# An antibody interface on a putative pterin-4-alpha-carbinolamine dehydratase

The target, a putative pterin-4-alpha-carbinolamine dehydratase from Chloroflexota: MNETDLLNRHPVELPAGTPTLTPDAVEKMLPLVPGWDLADEGKGLHRRQRFADFVSAIAFVNRVAELAEVEQHHPDIHVTGYRWLDLDLSTHSIGGLSDNDFIMAAKINRLFDEAA

The starting antibody Fv: VH: QVQLVQSGAEVKKPGSSVKVSCKASGGTSKMSRYITSWVRQAPGQGLEWMGGILLLLREINYAQKFQGRVTITADESTSTAYMELSSLRSEDTAVYYCARAYGPSGMEVWGQGTTVTVSS VL: DIQMTQSPSSVSTSVGDRVTITCRASQDIYKRLAWYQQKPGKAPKLLIYDASSLQSGVPSRFSGSGSGTDFTLTISTLQPEDFATYYCQQYYTSLYTFGGGTKVDIK

Predicted complex (target, then binder):
Amino acid sequence: MNETDLLNRHPVELPAGTPTLTPDAVEKMLPLVPGWDLADEGKGLHRRQRFADFVSAIAFVNRVAELAEVEQHHPDIHVTGYRWLDLDLSTHSIGGLSDNDFIMAAKINRLFDEAA
Amino acid sequence: QVQLVQSGAEVKKPGSSVKVSCKASGGTSKMSRYITSWVRQAPGQGLEWMGGILLLLREINYAQKFQGRVTITADESTSTAYMELSSLRSEDTAVYYCARAYGPSGMEVWGQGTTVTVSS
Amino acid sequence: DIQMTQSPSSVSTSVGDRVTITCRASQDIYKRLAWYQQKPGKAPKLLIYDASSLQSGVPSRFSGSGSGTDFTLTISTLQPEDFATYYCQQYYTSLYTFGGGTKVDIK
Repeated sequence: MNETDLLNRHPVELPAGTPTLTPDAVEKMLPLVPGWDLADEGKGLHRRQRFADFVSAIAFVNRVAELAEVEQHHPDIHVTGYRWLDLDLSTHSIGGLSDNDFIMAAKINRLFDEAA
Repeated sequence: QVQLVQSGAEVKKPGSSVKVSCKASGGTSKMSRYITSWVRQAPGQGLEWMGGILLLLREINYAQKFQGRVTITADESTSTAYMELSSLRSEDTAVYYCARAYGPSGMEVWGQGTTVTVSS
Repeated sequence: DIQMTQSPSSVSTSVGDRVTITCRASQDIYKRLAWYQQKPGKAPKLLIYDASSLQSGVPSRFSGSGSGTDFTLTISTLQPEDFATYYCQQYYTSLYTFGGGTKVDIK
């Protein structure tokens, strides 16, 4: 599996009781999404980014929101200190990480790459 | 109510290229969240997906069969997508459709189709 | 590539009959499947998306079911306007594929 495989996939609705990703699967996928770290005792992915100012942070948030609506998988979004963005991904229906979270992290990274 | 309007029928010689346009009109013309796909159908044959574009991620995907011969582009300012197929052969004779979906979903809006005939 | 195998390739049937068309994916596509109707000389028309959700304006005699690899389109009581070719299509990956089609003809 590589980054292109993640980018070509889309989040899917997962019913409660679907197993979360194994630690081995997480270990193999985490290098595919640079800038993201494990969080929430391994139940989530987290990325923190500094922007030049508040307007640029909010503009990026709006692009993440648009992507989340298209893909129907939504990160938690926090803007603090006027220019710091924290993004958290998890699959709430199963109580942890799924492929959905890595798919979204990879696509959000494409938005970060475009903004650079 | 959005409509997809395609360019007119074309007759082409083998070895040439064709470029078909697909303009969104009516309703919202914002393209960035929509996946615009190109689908062809040879006479008496089924539907064949050629590729698609999502401007939100600057993502373009091509079916492997067409990789290297097809180029899909879009001009957001005119709400127009384009498909160019090069090195035409007789088996490329088909109706070419554009179709639009909001994200990864069913294609709910289709163009009227563009007939491309490749003959000597 | 995800292969979509549609069966039967054709069916001869009468108005009022129940018609069942199946579609099998070469891998798990969850519910990322659409069904289309196409009449000669016309663009396809979306009937069903997400395996079982009815597109707006489509008659309730059309229904879809399944998830994973096996999917079914059912026409509960065939009407004269339902003679057409039907296609399934997966959108689980960004590399979409169609089934081969099922032609529903008058007997």

The site combines a helical face, where the target's nonpolar Leu67, Val70 and Leu111 lie among charged residues, with an N-terminal stretch running from Thr4 into a loop that reaches Pro15. Residues are numbered sequentially along each chain, without an antibody numbering scheme. All structures and binding outcomes here are computed predictions, and none comes from an experiment.

Each step is compared with the working design, the best found up to that point.

## The helical face

Step 1 combines heavy-chain Leu57Tyr and Arg58Asn with light-chain Tyr30Met. In CDR-H2, Leu57 packs against target Leu67, Lys107 and Leu111, and Arg58 forms a salt bridge with target Glu114. Tyr30 rests on target Val12. Predicted binding is greatly reduced, and no reliable complex emerges. Tyrosine may be too bulky for the leucine's place, though the other replacements could also be responsible.

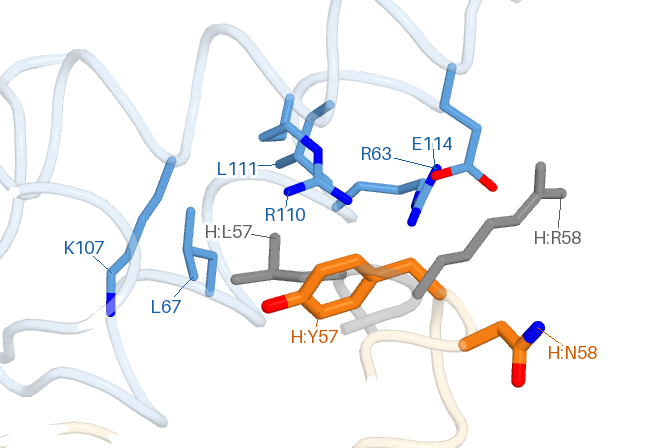
Heavy-chain Leu57Tyr and Arg58Asn overlaid on the earlier pose near target Leu67, Leu111 and Glu114, with old side chains gray, new ones orange and target residues blue. Here and below, any dashes link polar atoms that lie close in one sampled model; the text follows the consensus of the predictions, so the two can differ.

Step 2 introduces heavy-chain Ser32Asp and Pro104Asp with light-chain Tyr91Phe. Ser32 hydrogen-bonds to target Glu66, Pro104 lies against target His10 and Val70, and Tyr91 grazes His10. The result is a large reduction in predicted binding, with no dependable pose. Both aspartates plausibly contribute, one facing a like charge and the other a partly nonpolar surface.

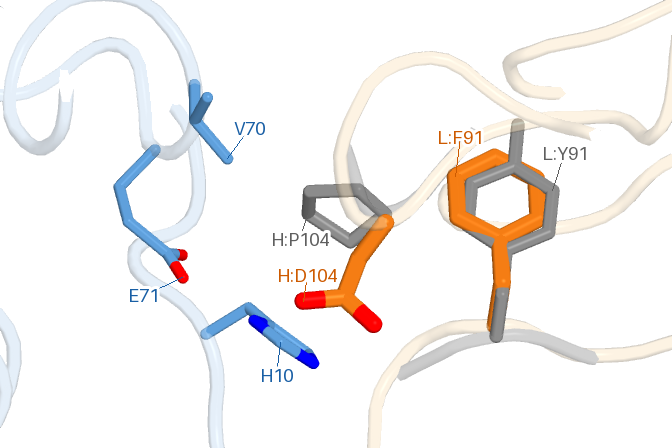
Heavy-chain Pro104Asp and light-chain Tyr91Phe overlaid on the earlier pose near target His10, Val70 and Glu71.

In step 3, heavy-chain Lys30His and Leu57Arg accompany light-chain Tyr30Met. Lys30 pairs with target Glu66, Leu57 sits against the target's two leucines, and Tyr30 touches target Val12. Predicted binding is sharply reduced, leaving the orientation uncertain. Arginine would bring a charge onto nonpolar surface beside target Lys107, probably a poor match.

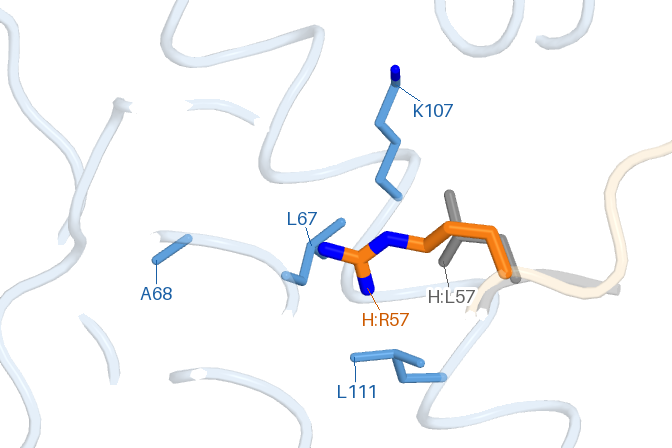
Heavy-chain Leu57Arg overlaid on the earlier pose near target Leu67, Lys107 and Leu111.

Step 4 makes heavy-chain Asn61Tyr, Tyr102Trp and Gly103Met. Tyr102, in CDR-H3, packs on target Val70, while Gly103 only brushes that valine and Asn61 brushes target Asn8. Predicted binding is reduced. Met103 reaches target His10 and Val70, and heavy-chain Glu59 gains a salt bridge to target Arg110, but Trp102 has no lasting contact and heavy-chain Pro104 loses its packing. The larger side chains seem to displace existing contacts.

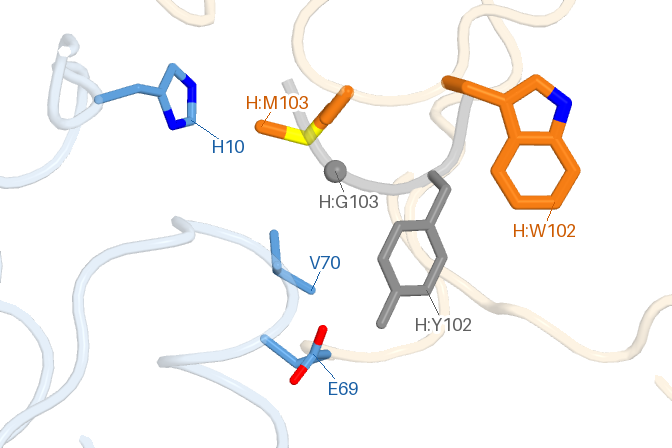
Heavy-chain Tyr102Trp and Gly103Met with target His10, Glu69 and Val70.

Step 5 joins heavy-chain Leu57Phe and Tyr102Trp to light-chain Tyr30Leu. The original residues pack on the target's leucine patch, Val70 and Val12, respectively. Here predicted binding is greatly reduced, and the antibody cannot be placed with confidence. Phenylalanine keeps position 57 nonpolar, so shape may matter there too, although its effect is not isolated.

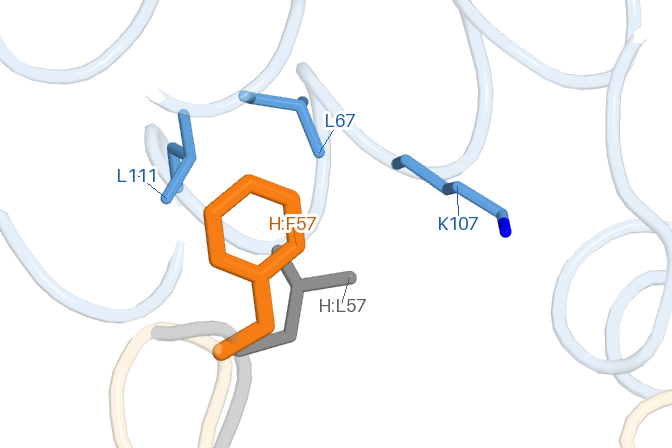
Heavy-chain Leu57Phe overlaid on the earlier pose near target Leu67, Lys107 and Leu111.

Step 6 tests heavy-chain Leu56Asp with light-chain Tyr30Asp and Tyr92Leu. Leu56 packs on target Glu66 and Leu67, and its backbone hydrogen-bonds to target Arg63. Both tyrosines touch target Val12, and Tyr92 also hydrogen-bonds to target Arg9. Predicted binding is heavily reduced, with no trustworthy structure. Burying carboxylates against nonpolar groups is likely to be costly, especially beside Glu66.

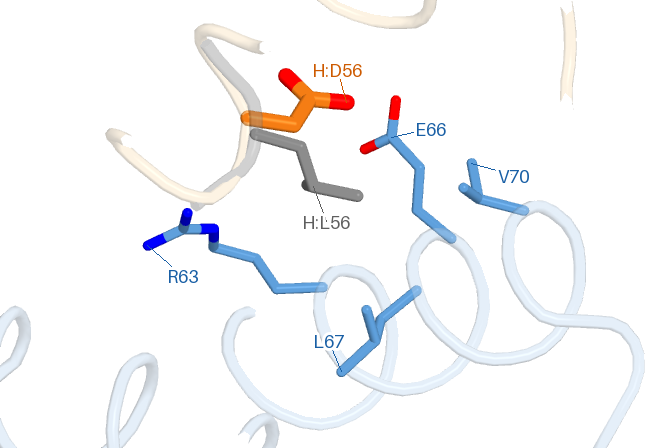
Heavy-chain Leu56Asp overlaid on the earlier pose near target Arg63, Glu66, Leu67 and Val70.

## The N-terminal stretch and the Glu66 edge

Step 7 brings together heavy-chain Ser32Lys and Tyr102Leu and light-chain Tyr92Met. Ser32 contacts target Glu66, Tyr102 contacts target Val70, and Tyr92 spans target Arg9 and Val12. A large reduction in predicted binding follows, and the pose is unresolved. Lysine should complement Glu66, so removal of the two aromatic rings is the likelier cause.

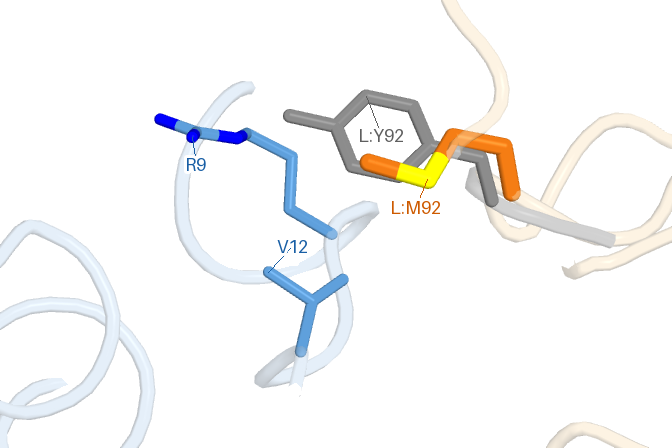
Light-chain Tyr92Met with target Arg9 and Val12.

Step 8 comprises heavy-chain Lys30Glu and light-chain Thr93His and Ser94Asp. Lys30 pairs with target Glu66. In CDR-L3, Thr93 makes only glancing contact, while Ser94 hydrogen-bonds to target His10 and the backbone of target Asn8. Predicted binding is much reduced, and no convincing complex forms. Glu30 could repel Glu66, and Asp94 may disrupt the serine's close-fitting hydrogen bonds.

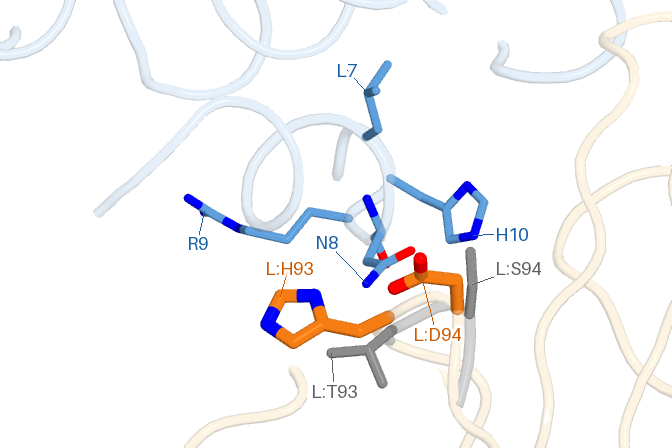
Light-chain Ser94Asp and Thr93His overlaid on the earlier pose near target Asn8, Arg9 and His10.

Step 9 applies heavy-chain Ser32Arg and Tyr102Phe with light-chain Arg32Ser. Ser32 hydrogen-bonds to target Glu66, Tyr102 packs on target Val70, and the light-chain arginine hydrogen-bonds to the backbone of target Pro11. Predicted binding is improved, and all three replacements enter the working design. Heavy-chain Arg32 forms a salt bridge with Glu66, despite the like charge of target Arg63 nearby. Phe102 packs on target Glu69 as well as Val70, while light-chain Ser32 merely skims target Val12. The new ion pair and broader packing probably outweigh the lost backbone bond.

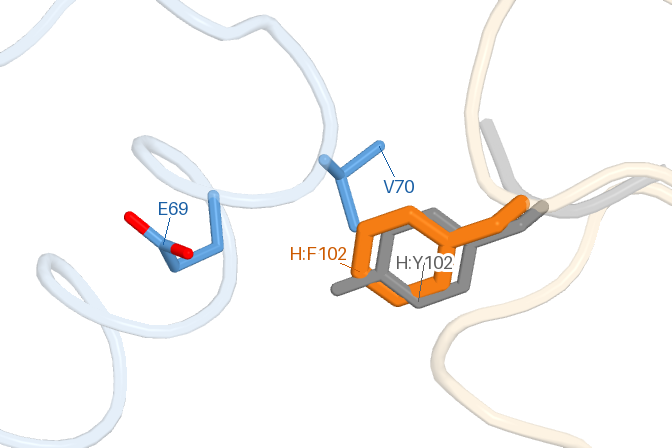
Heavy-chain Tyr102Phe with target Glu69 and Val70.

## CDR-H2 against Leu67 and Arg110

Step 10 combines heavy-chain Leu56Asp and Arg58Met with light-chain Ser32Tyr. Leu56 lies on target Glu66 and Leu67, Arg58 pairs with target Glu114, and Ser32 hardly reaches target Val12. Predicted binding is greatly reduced, without a credible pose. Asp56 is shared with step 6, which makes its mismatched charge a suspect.

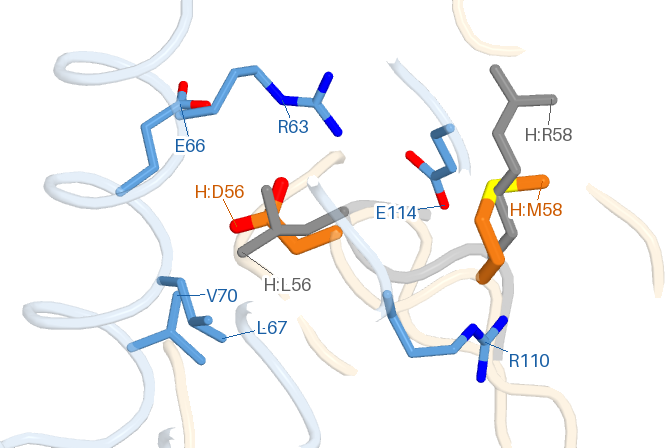
Heavy-chain Leu56Asp and Arg58Met overlaid on the earlier pose near target Glu66, Leu67 and Glu114.

In step 11, heavy-chain Leu56Phe and Phe102Tyr join light-chain Tyr92Phe. Leu56 covers target Glu66 and Leu67, Phe102 covers target Glu69 and Val70, and Tyr92 engages target Arg9 and Val12. Predicted binding is steeply reduced. Phe56 extends to Val70, but heavy-chain Leu57 loses target Lys107 and heavy-chain Arg58 loses target Glu114, suggesting that the ring shifts CDR-H2. Tyr102 only grazes Glu69, and Phe92 lacks the hydroxyl needed to bond to Arg9.

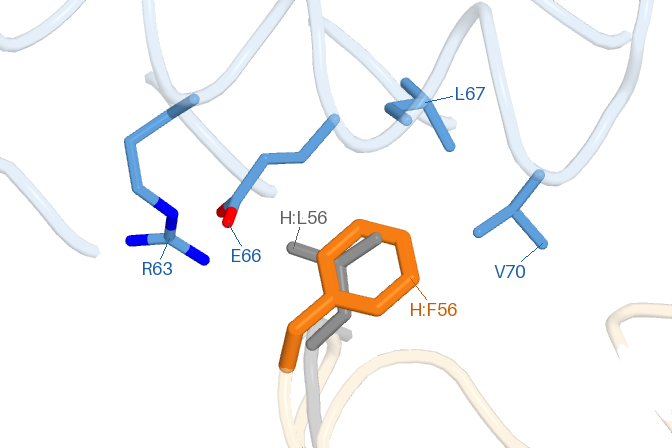
Heavy-chain Leu56Phe with target Arg63, Glu66, Leu67 and Val70.

Step 12 makes heavy-chain Leu56Ile and light-chain Tyr30Val and Thr93Arg. Leu56 packs on target Glu66 and Leu67, Tyr30 meets target Val12, and Thr93 lies loosely by target Asn8 and His10. The modelled complex is unreliable and predicted binding is greatly reduced. Isoleucine branches nearer the backbone than leucine and may fit less well, but the light-chain changes could equally explain the loss.

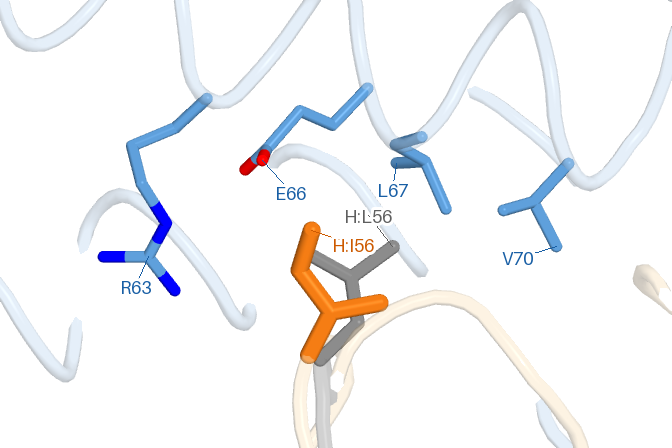
Heavy-chain Leu56Ile overlaid on the earlier pose near target Arg63, Glu66, Leu67 and Val70.

Step 13 introduces heavy-chain Lys30Thr and Glu59Tyr with light-chain Ser53Lys. Glu59 just reaches target Leu7 and Asn8. Neither Ser53 nor, in the current working design, Lys30 holds a steady contact. Predicted binding is improved, and the three replacements are carried forward. Tyr59 packs on target Leu7, Asn8 and Arg110 and hydrogen-bonds to Asn8. Heavy-chain Asn61 also gains a bond to Asn8, and heavy-chain Arg58 trades its salt bridge for a backbone hydrogen bond to Arg110. Thr30 and Lys53 make no lasting contact, so the tyrosine, which bridges both parts of the site, is the likeliest contributor.

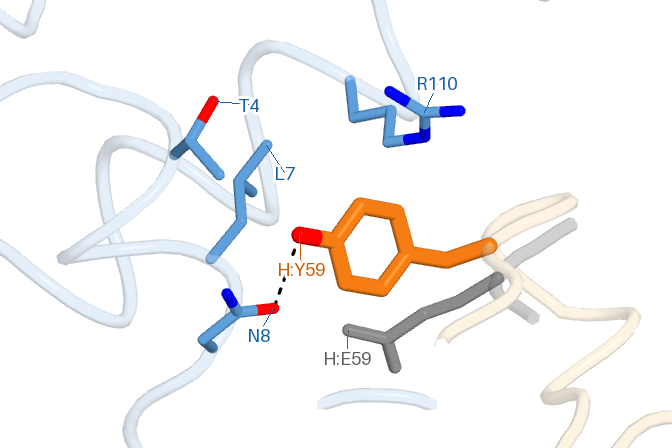
Heavy-chain Glu59Tyr with target Thr4, Leu7, Asn8 and Arg110.

## The contacts around Asn8 and Val12

Step 14 tests heavy-chain Arg32Lys and Pro104Ala with light-chain Ser94Tyr. Arg32 pairs with target Glu66, Pro104 touches target His10, and Ser94 hydrogen-bonds to target Asn8 and His10. This time predicted binding is reduced. Lys32 and Ala104 preserve their predecessors' contacts, but Tyr94 retains only the backbone-to-backbone hydrogen bond with Asn8. Loss of the serine's other bonds is the most evident explanation.

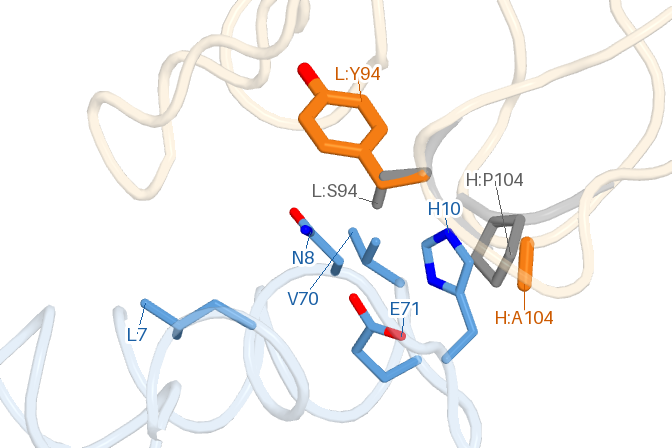
Light-chain Ser94Tyr and heavy-chain Pro104Ala with target Asn8, His10 and Val70.

Step 15 pairs heavy-chain Leu56Ile with light-chain Ser32Glu and Tyr92Ile. Leu56 rests on target Glu66 and Leu67, Ser32 skims target Val12, and Tyr92 holds target Arg9 and Val12. Predicted binding is strongly reduced. Ile56 keeps the leucine's packing partners and Glu32 packs on Val12, but Ile92 makes only faint contacts, and heavy-chain Arg33 stops packing on Glu66. The missing tyrosine probably matters, since isoleucine offers neither its reach nor its hydroxyl.

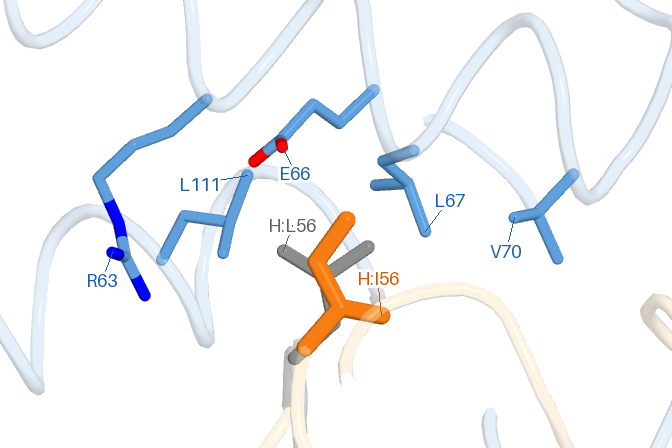
Heavy-chain Leu56Ile with target Arg63, Glu66, Leu67, Val70 and Leu111.

Step 16 consists of heavy-chain Arg58Tyr and Asn61Phe and light-chain Tyr30Ser. Arg58 contacts target Arg110 and Glu114, Asn61 hydrogen-bonds to target Asn8, and Tyr30 covers target Val12 and Pro15. Predicted binding is reduced. Tyr58 preserves the arginine's contacts, whereas Ser30 no longer reaches Pro15 and Phe61 packs on Asn8 without bonding to it. Heavy-chain Tyr59 and light-chain Ser94 also lose contacts with Asn8, suggesting that a ring at position 61 disturbs this polar network.

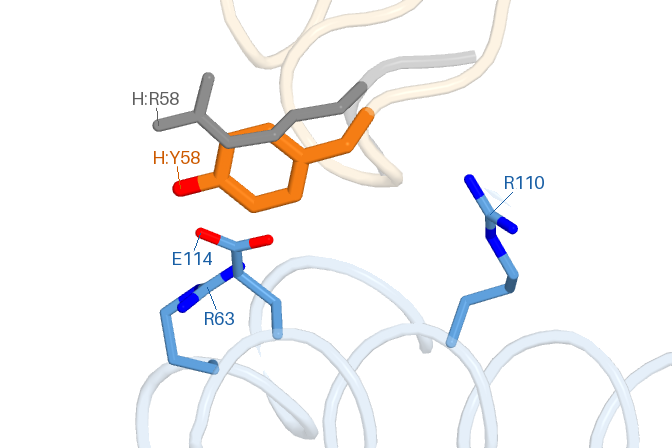
Heavy-chain Arg58Tyr with target Arg63, Arg110 and Glu114.

Step 17 combines heavy-chain Tyr59Val and Phe102Trp with light-chain Tyr92Arg. Tyr59 spans target Leu7, Asn8 and Arg110, Phe102 packs on target Glu69 and Val70, and Tyr92 engages target Arg9 and Val12. Predicted binding is greatly reduced. Val59 and Trp102 make only marginal contact, and Arg92, although bonded to the backbone of target His10, sits close to the like charge of Arg9. Lost packing and repulsion probably both contribute.

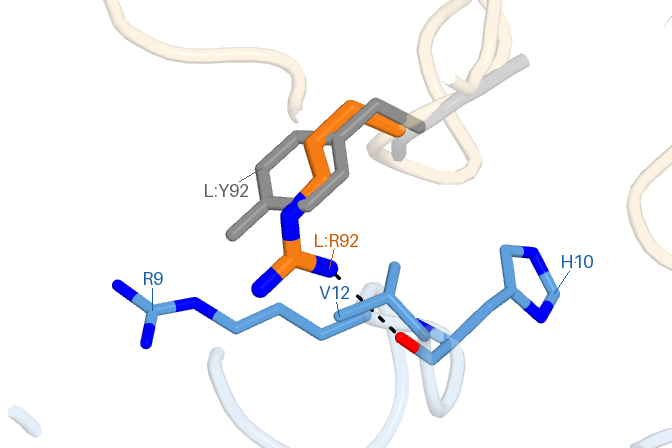
Light-chain Tyr92Arg with target Arg9, His10 and Val12.

## The whole interface

The best design overall is that of step 13: VH: QVQLVQSGAEVKKPGSSVKVSCKASGGTSTMRRYITSWVRQAPGQGLEWMGGILLLLRYINYAQKFQGRVTITADESTSTAYMELSSLRSEDTAVYYCARAFGPSGMEVWGQGTTVTVSS VL: DIQMTQSPSSVSTSVGDRVTITCRASQDIYKSLAWYQQKPGKAPKLLIYDASKLQSGVPSRFSGSGSGTDFTLTISTLQPEDFATYYCQQYYTSLYTFGGGTKVDIK

It carries heavy-chain Lys30Thr, Ser32Arg, Glu59Tyr and Tyr102Phe and light-chain Arg32Ser and Ser53Lys. Its interface is confidently modelled, and predicted binding is greatly improved over the start.

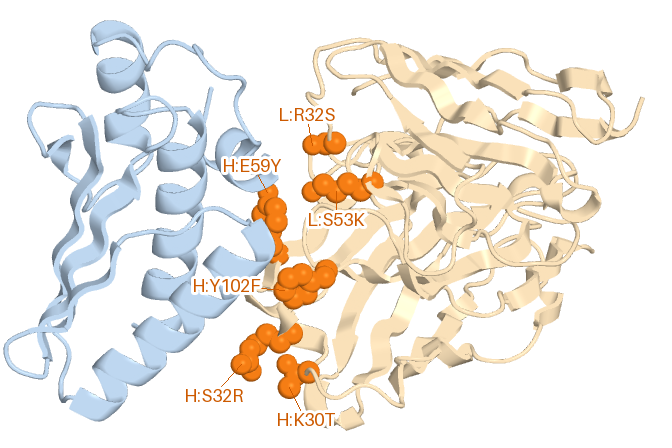
The final complex, with the target pale blue, the binder pale orange and side chains that differ from the start as orange spheres.

Because replacements always come in groups, preferences at single positions are inferences. On the helical face, the predictions favor leucines at heavy-chain 56 and 57 against target Leu67 and Leu111, phenylalanine at heavy-chain 102 over target Val70, and arginines at heavy-chain 32 and 33 beside target Glu66. The salt bridge to target Glu114 appears dispensable, since the best design lacks it and several poorer variants restore it.

Along the N-terminal stretch, they favor hydrogen-bonding partners for target Asn8: tyrosine at heavy-chain 59, asparagine at heavy-chain 61 and serine at light-chain 94. Tyrosines at light-chain 30 and 92 cover target Val12, with the latter also bonding to target Arg9.

The predictions argue against acidic side chains near target Glu66, positive charge beside target Arg9, charged or aromatic replacements for the CDR-H2 leucines, tryptophan at heavy-chain 102, and bulky rings in place of the small polar residues around target Asn8.